# A minibinder against a Natrialba alkyl hydroperoxide reductase

The target was the alkyl hydroperoxide reductase/thiol specific antioxidant/Mal allergen protein from Natrialba.

Target sequence: MTGVGPTRRELAAGTAGLGLSTLAGCLGVLESNEPTDNGDESESETDDNDDNDGSAGTPSLPIDVPTVDGPGSEAGMLTVPTDGILLINFTRLHCPTSEGLLETIGDARERLIAESEAEETDDDDGDDGNNDGNTPLEYTVGRGEDLTVISVVSGVSGATPTEEELGEWWAEHDGNWTVGIDEENSLFDIYGVRSAPATRIIDSEGELQWESDGGTATGSYVSAAQSALESNE

Starting binder: REYEREAYYVVVEHDGITYVMIYEIDEDGEPFFAAYMEVPTEEYDEDLAEEILEFYLENDLTPEEFRRRFRRRRRRRR

All structures and outcomes here are computational predictions, presumably reasonable guesses but not measured results.

## The binder's helices and sheet

Round 1 made three swaps: D47E in the binder's first helix, and P63S and E64S in its second. The old residues had no contacts to assign, since the starting binder could not be placed reliably. Modeling suggested that the binder gained a great deal of affinity, and this variant became the parent sequence.

Ser63 now brushed the target's Asp213, Gly214 and Gly215, Ser64 grazed Asp213, and Glu47 made no lasting contact. Small serines may have let the helix approach this glycine-rich stretch, and dropping Glu64 may have eased repulsion from Asp213, though no swap was tested alone.

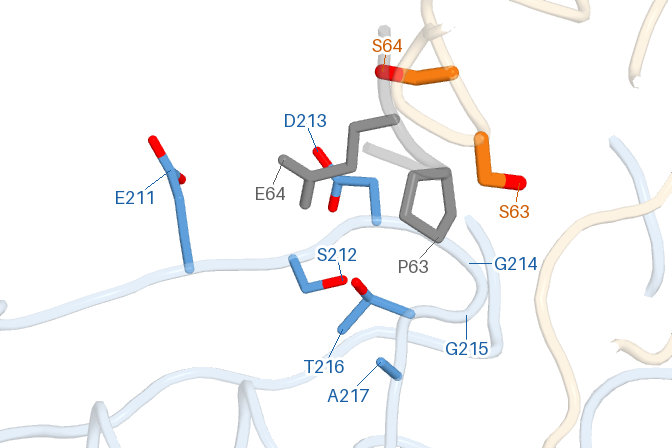
P63S and E64S beside target residues Asp213 to Gly215, with old side chains gray, new ones orange and the target blue. Here and below, any dashes link polar atoms that lie close in one sampled model; the text goes by what most predictions agree on, which may be fewer bonds.

Round 2 combined M21N, F33Q and S63D. On the binder's second strand, Met21 had rested on the target's Pro96 and Thr97. On the third, Phe33 had packed against the target's Thr97, Gly100, Leu101 and Gly215, with its backbone hydrogen bonded to Thr104 and to the backbone of Thr216. Ser63 had skimmed target residues 213 to 215.

The predicted grip loosened sharply, leaving no dependable binding mode. Polar amides were probably poor substitutes for two greasy side chains, and Asp63 may have been repelled by the target's Asp213.

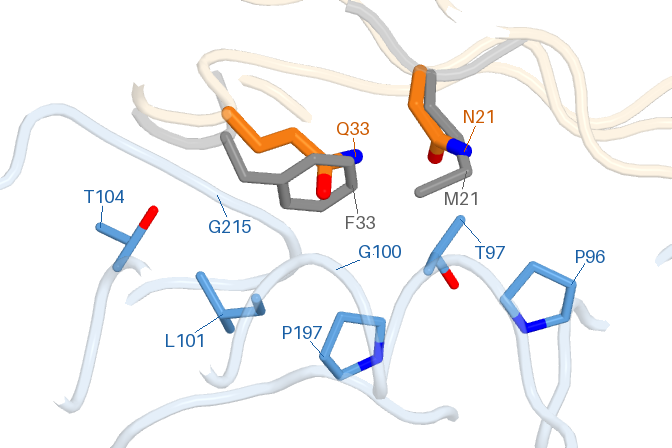
F33Q and M21N overlaid on the earlier pose, near the target's Pro96, Thr97, Gly100 and Leu101.

Round 3 tried Y8F and E13R in the binder's first strand and L57E in its first helix. Only Glu13 had reached the target, lightly, at Thr15. Predicted affinity went far down, and the model could no longer place the binder. The contacts did not explain this, although trading a leucine for a charge could have disturbed the binder's own packing.

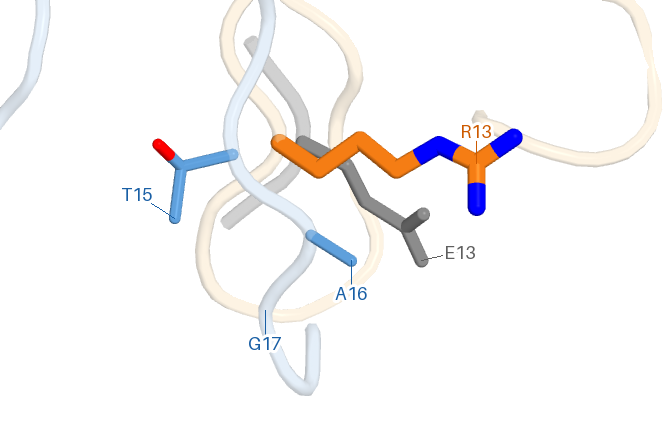
E13R overlaid on the earlier pose, beside the target's Thr15, Ala16 and Gly17.

Round 4 brought Y9L, D15Y and I17Y. The binder's Tyr9, in the first strand, had leaned on the target's Arg9, while Asp15 in the following loop and Ile17 in the second strand had just reached the target's Leu20. The modeled association was strongly disfavored relative to the parent sequence.

The binder shifted. Leu9 only grazed target residues Arg9 to Ala12, Tyr15 packed on the target's Leu20 and Ala24, and Tyr17 held no steady contact. Elsewhere, the binder's Tyr36 came off the target's Pro197. The new packing at the periphery apparently did not make up for what was lost.

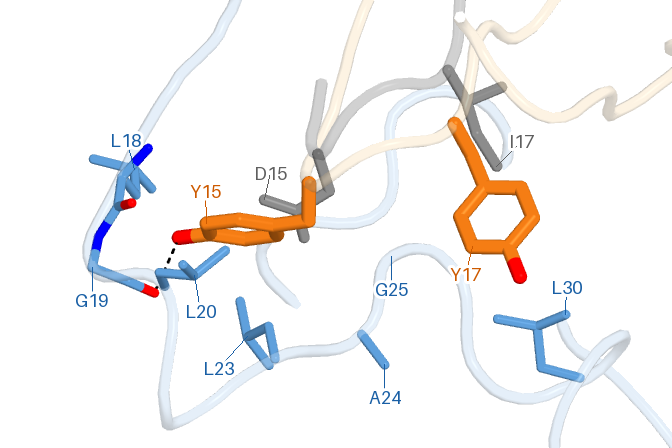
D15Y and I17Y near the target's Leu20, Leu23 and Ala24.

## The strand edges and outlying positions

Round 5 paired F32K with L53I. Phe32, on the binder's third strand, had covered the target's Thr216 and Ala217, whereas Leu53 in the first helix had no regular contact. The swaps seemed to hurt predicted binding badly, and no reliable pose remained. A flexible, charged lysine would probably cover that small patch less well than a flat ring, though isoleucine might also have unsettled the helix.

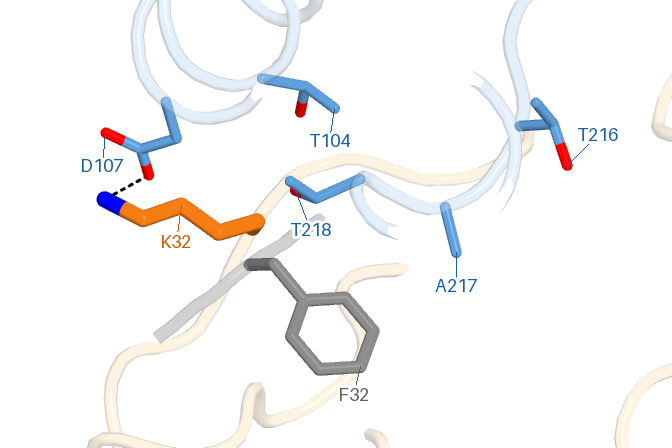
F32K beside the target's Thr216, Ala217 and Thr218.

Round 6 swapped two binder arginines, R5N in a loop and R72E in the second helix. Neither had touched the target consistently. Modeling suggested that the binder gained affinity, and this variant took over as the parent sequence.

The pose moved, but Asn5 and Glu72 made no steady contacts either, so the cause was unclear. One possibility is that a glutamate relieved charge repulsion within the arginine-rich helix.

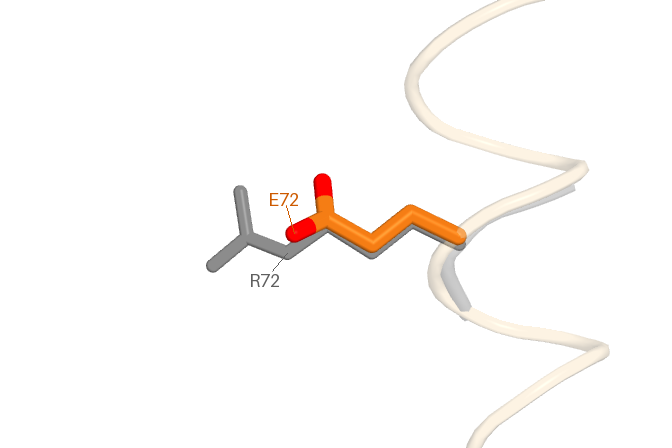
R72E with the old binder overlaid on the new pose, and no target residue near enough to draw.

Round 7 introduced M21L, F33T and V39I. Met21 had still sat on the target's Pro96 and Thr97, and Phe33 on its Thr97, Gly100 and Leu101, with both backbone hydrogen bonds intact. Val39, further along the binder's third strand, had no persistent contact.

The modeled grip loosened greatly, and the binder had no convincing placement. Like glutamine before it, threonine probably could not replace the ring's broad nonpolar surface. Leucine kept position 21 greasy, but its own effect could not be separated out.

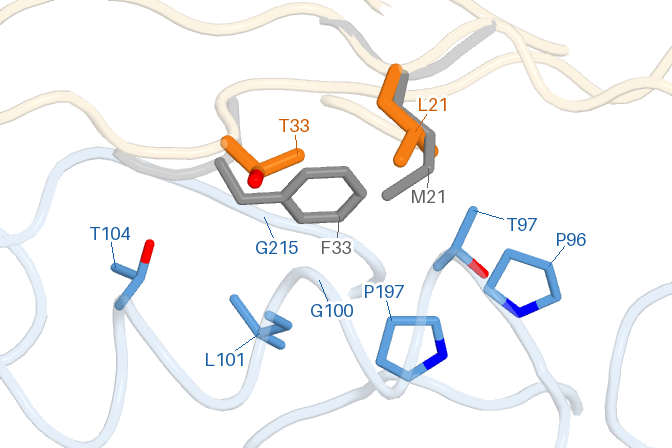
F33T and M21L overlaid on the earlier pose, facing the target's Pro96, Thr97, Leu101 and Thr104.

Round 8 tested H14E and Y36F. His14, on the binder's first strand, had packed on the target's His94 and Pro96 and hydrogen bonded to the His94 backbone. Tyr36, on the third strand, had lain against the target's Thr97 and Pro197. Predicted affinity dropped steeply.

In a shifted pose, Phe36 kept both of the tyrosine's partners, while Glu14 retained only Pro96. That made H14E the likelier culprit: histidine can donate a hydrogen bond to a backbone carbonyl, and a charged glutamate cannot. The missing tyrosine hydroxyl could still have mattered.

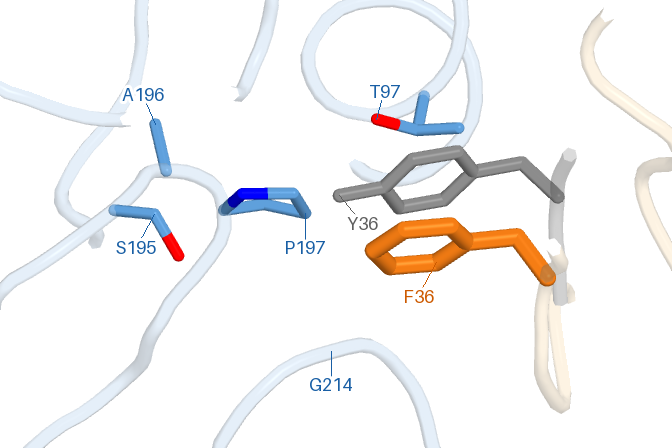
Y36F near the target's Thr97, Ala196 and Pro197.

## The second helix and third strand along the target's glycine loop

Round 9 placed S63R, S64D and R74S in the binder's second helix. Ser63 had been nestled against the target's Gly214, Ser64 had grazed its Asp213, and Arg74 had no steady partner. The computed association was heavily disfavored relative to the parent sequence, with no trustworthy pose. Arginine may have been too bulky for such a close approach, and Asp64 put an acid back near the target's Asp213.

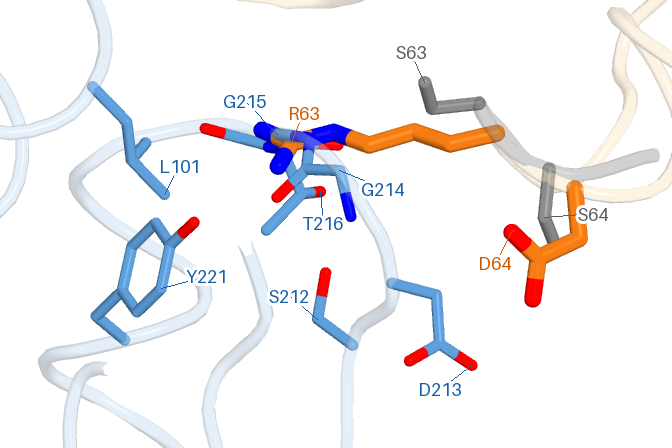
S63R and S64D overlaid on the earlier pose, by the target's Asp213, Gly214 and Gly215.

Round 10 made F32P, F33Y and R75L. Phe32 had packed on the target's Thr216 and Ala217, and Phe33 had held its hydrogen bonded place by the target's Thr97, Gly100 and Leu101. Arg75, in the binder's second helix, had no lasting contact.

The change seemed very harmful to predicted binding, and the model settled on no pose. Proline removed a ring and may have distorted the strand right beside its backbone pairing with the target's Thr216. Tyrosine's hydroxyl may also have suited the nonpolar site poorly.

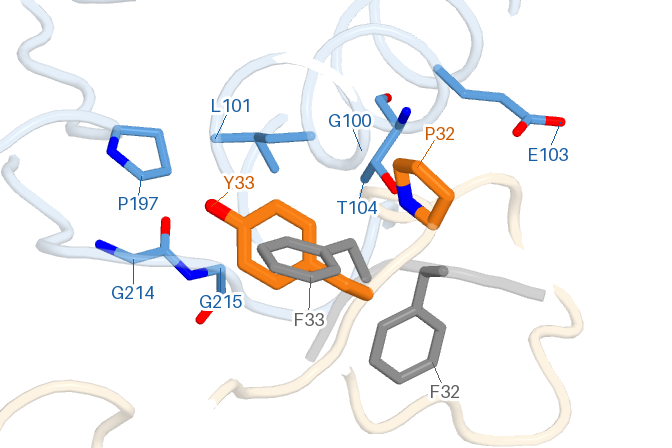
F33Y and F32P overlaid on the earlier pose, near the target's Gly100, Leu101 and Thr104.

Round 11 combined A34Q with E42I. Ala34, on the binder's third strand, had lightly touched the target's Gly215 and Thr216, and Glu42, in a loop, had no regular contact. Modeling suggested that the binder lost much of its affinity, along with any clear pose. With the two backbones so close here, there may have been little room beyond alanine's methyl group.

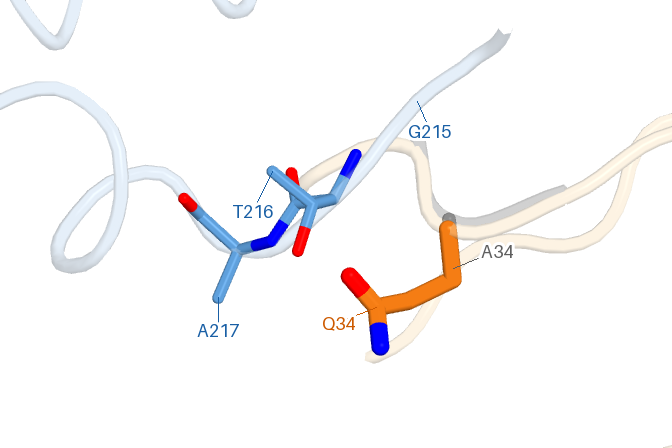
A34Q overlaid on the earlier pose, next to the target's Gly215, Thr216 and Ala217.

Round 12 restored three starting residues through N5R, S63P and S64E. Asn5 had no steady contact, while the serines had met the target's Gly214 and Asp213. The predicted grip loosened dramatically, and the binder again could not be placed. Glu47 and Glu72 were still present, so they were apparently not enough, which pointed toward the serine pair as the useful part of round 1.

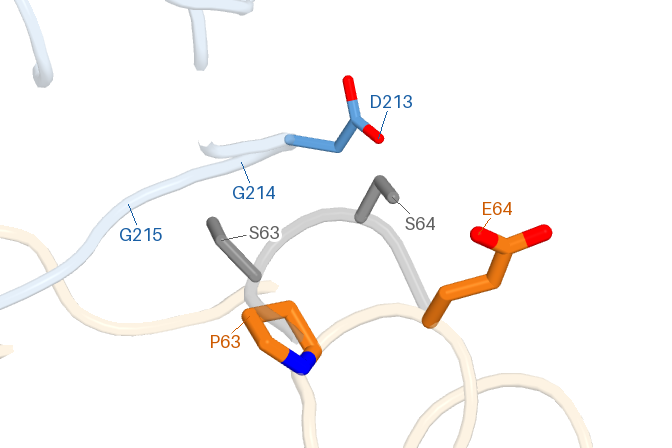
S63P and S64E beside the target's Asp213, Gly214 and Gly215.

Round 13 tried P40F in the binder's third strand, with R67N and R74Y in its second helix. Only Arg67 had met the target, brushing Asp213 and Gly214. Predicted affinity fell a long way, and no credible pose emerged. Losing a positive charge near the target's Asp213 may have contributed, as may losing a proline that shaped the strand, but such faint contacts explained little.

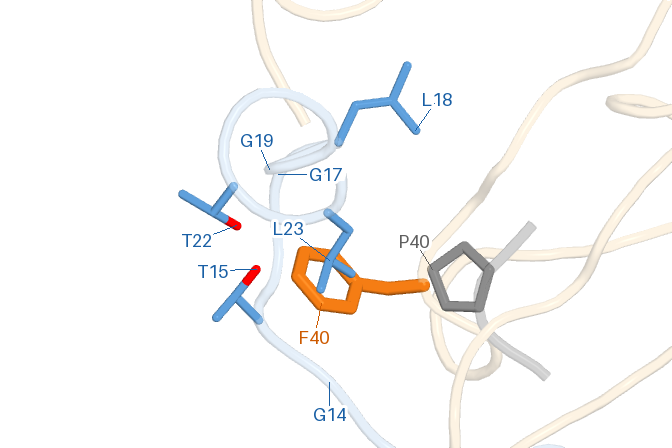
P40F near the target's Thr15, Leu18 and Gly19.

Round 14 put in two arginines, P40R and S63R. Pro40 had no consistent contact, and Ser63 had packed on the target's Gly214. The modeled association was far less favorable than for the parent sequence, with no dependable placement. Aspartate, proline and arginine at position 63 had all appeared only in poorly placed designs, consistent with a need for a small polar residue, although other swaps always came along.

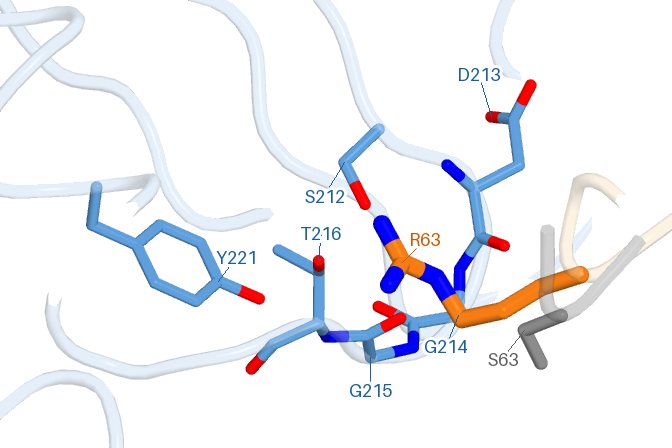
S63R overlaid on the earlier pose, beside the target's Asp213, Gly214 and Tyr221.

Round 15 paired D26E with A34M. Asp26, on the binder's second strand, had formed a salt bridge with the target's Arg111, and Ala34 had skimmed its Gly215 and Thr216. The swaps seemed to hurt predicted binding severely, leaving the pose undefined. Glutamate kept the charge, though its extra length could have misaligned the bridge. Crowding at position 34 seemed more likely, since it would account for both polar glutamine and nonpolar methionine.

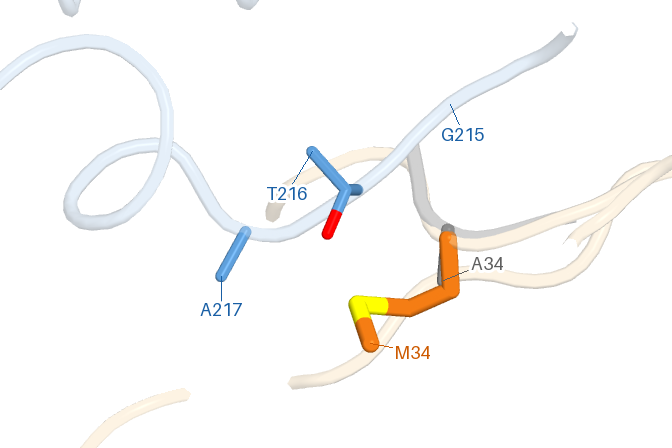
A34M overlaid on the earlier pose, against the target's Gly215, Thr216 and Ala217.

## The whole interface

The best design was the round 6 variant, carrying R5N, D47E, P63S, E64S and R72E. It had a confidently modeled interface and was predicted to bind far better than the start.

Final binder: REYENEAYYVVVEHDGITYVMIYEIDEDGEPFFAAYMEVPTEEYDEELAEEILEFYLENDLTSSEFRRRFRERRRRRR

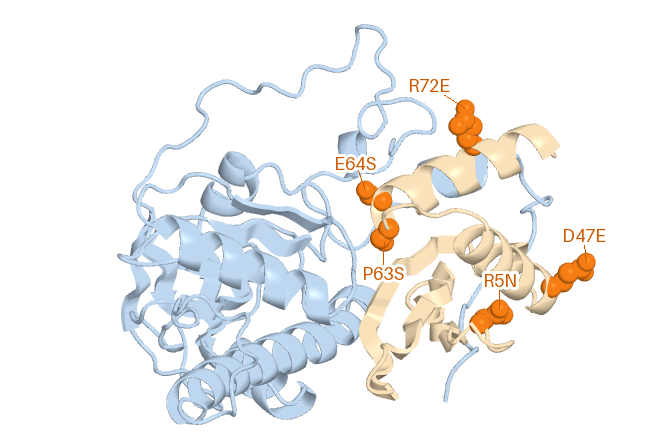
The final complex, with the target pale blue, the binder pale orange and side chains that differ from the start as orange spheres.

The predictions favored a binder whose sheet covered the target's Pro96 and Thr97 with nonpolar and aromatic side chains: Val12 on Pro96, Met21 on both, Tyr19 on both plus Cys26, and Tyr36 between Thr97 and Pro197. They favored phenylalanines at binder positions 32 and 33, the first over the target's Thr216 and Ala217, the second against its Thr97, Gly100 and Leu101, with backbone hydrogen bonds to Thr104 and Thr216. The binder's His14 supplied a hydrogen bond to the target's His94 backbone, and Asp26 an acid for its Arg111. Along the target's glycine loop, small residues were preferred at binder positions 34, 63 and 64.

Because swaps came in groups, the warnings are inferences. The predictions argued against bulk at binder positions 34 and 63, acids at 14, 63 and 64, replacing either phenylalanine, and giving up central packing for new contacts at the periphery.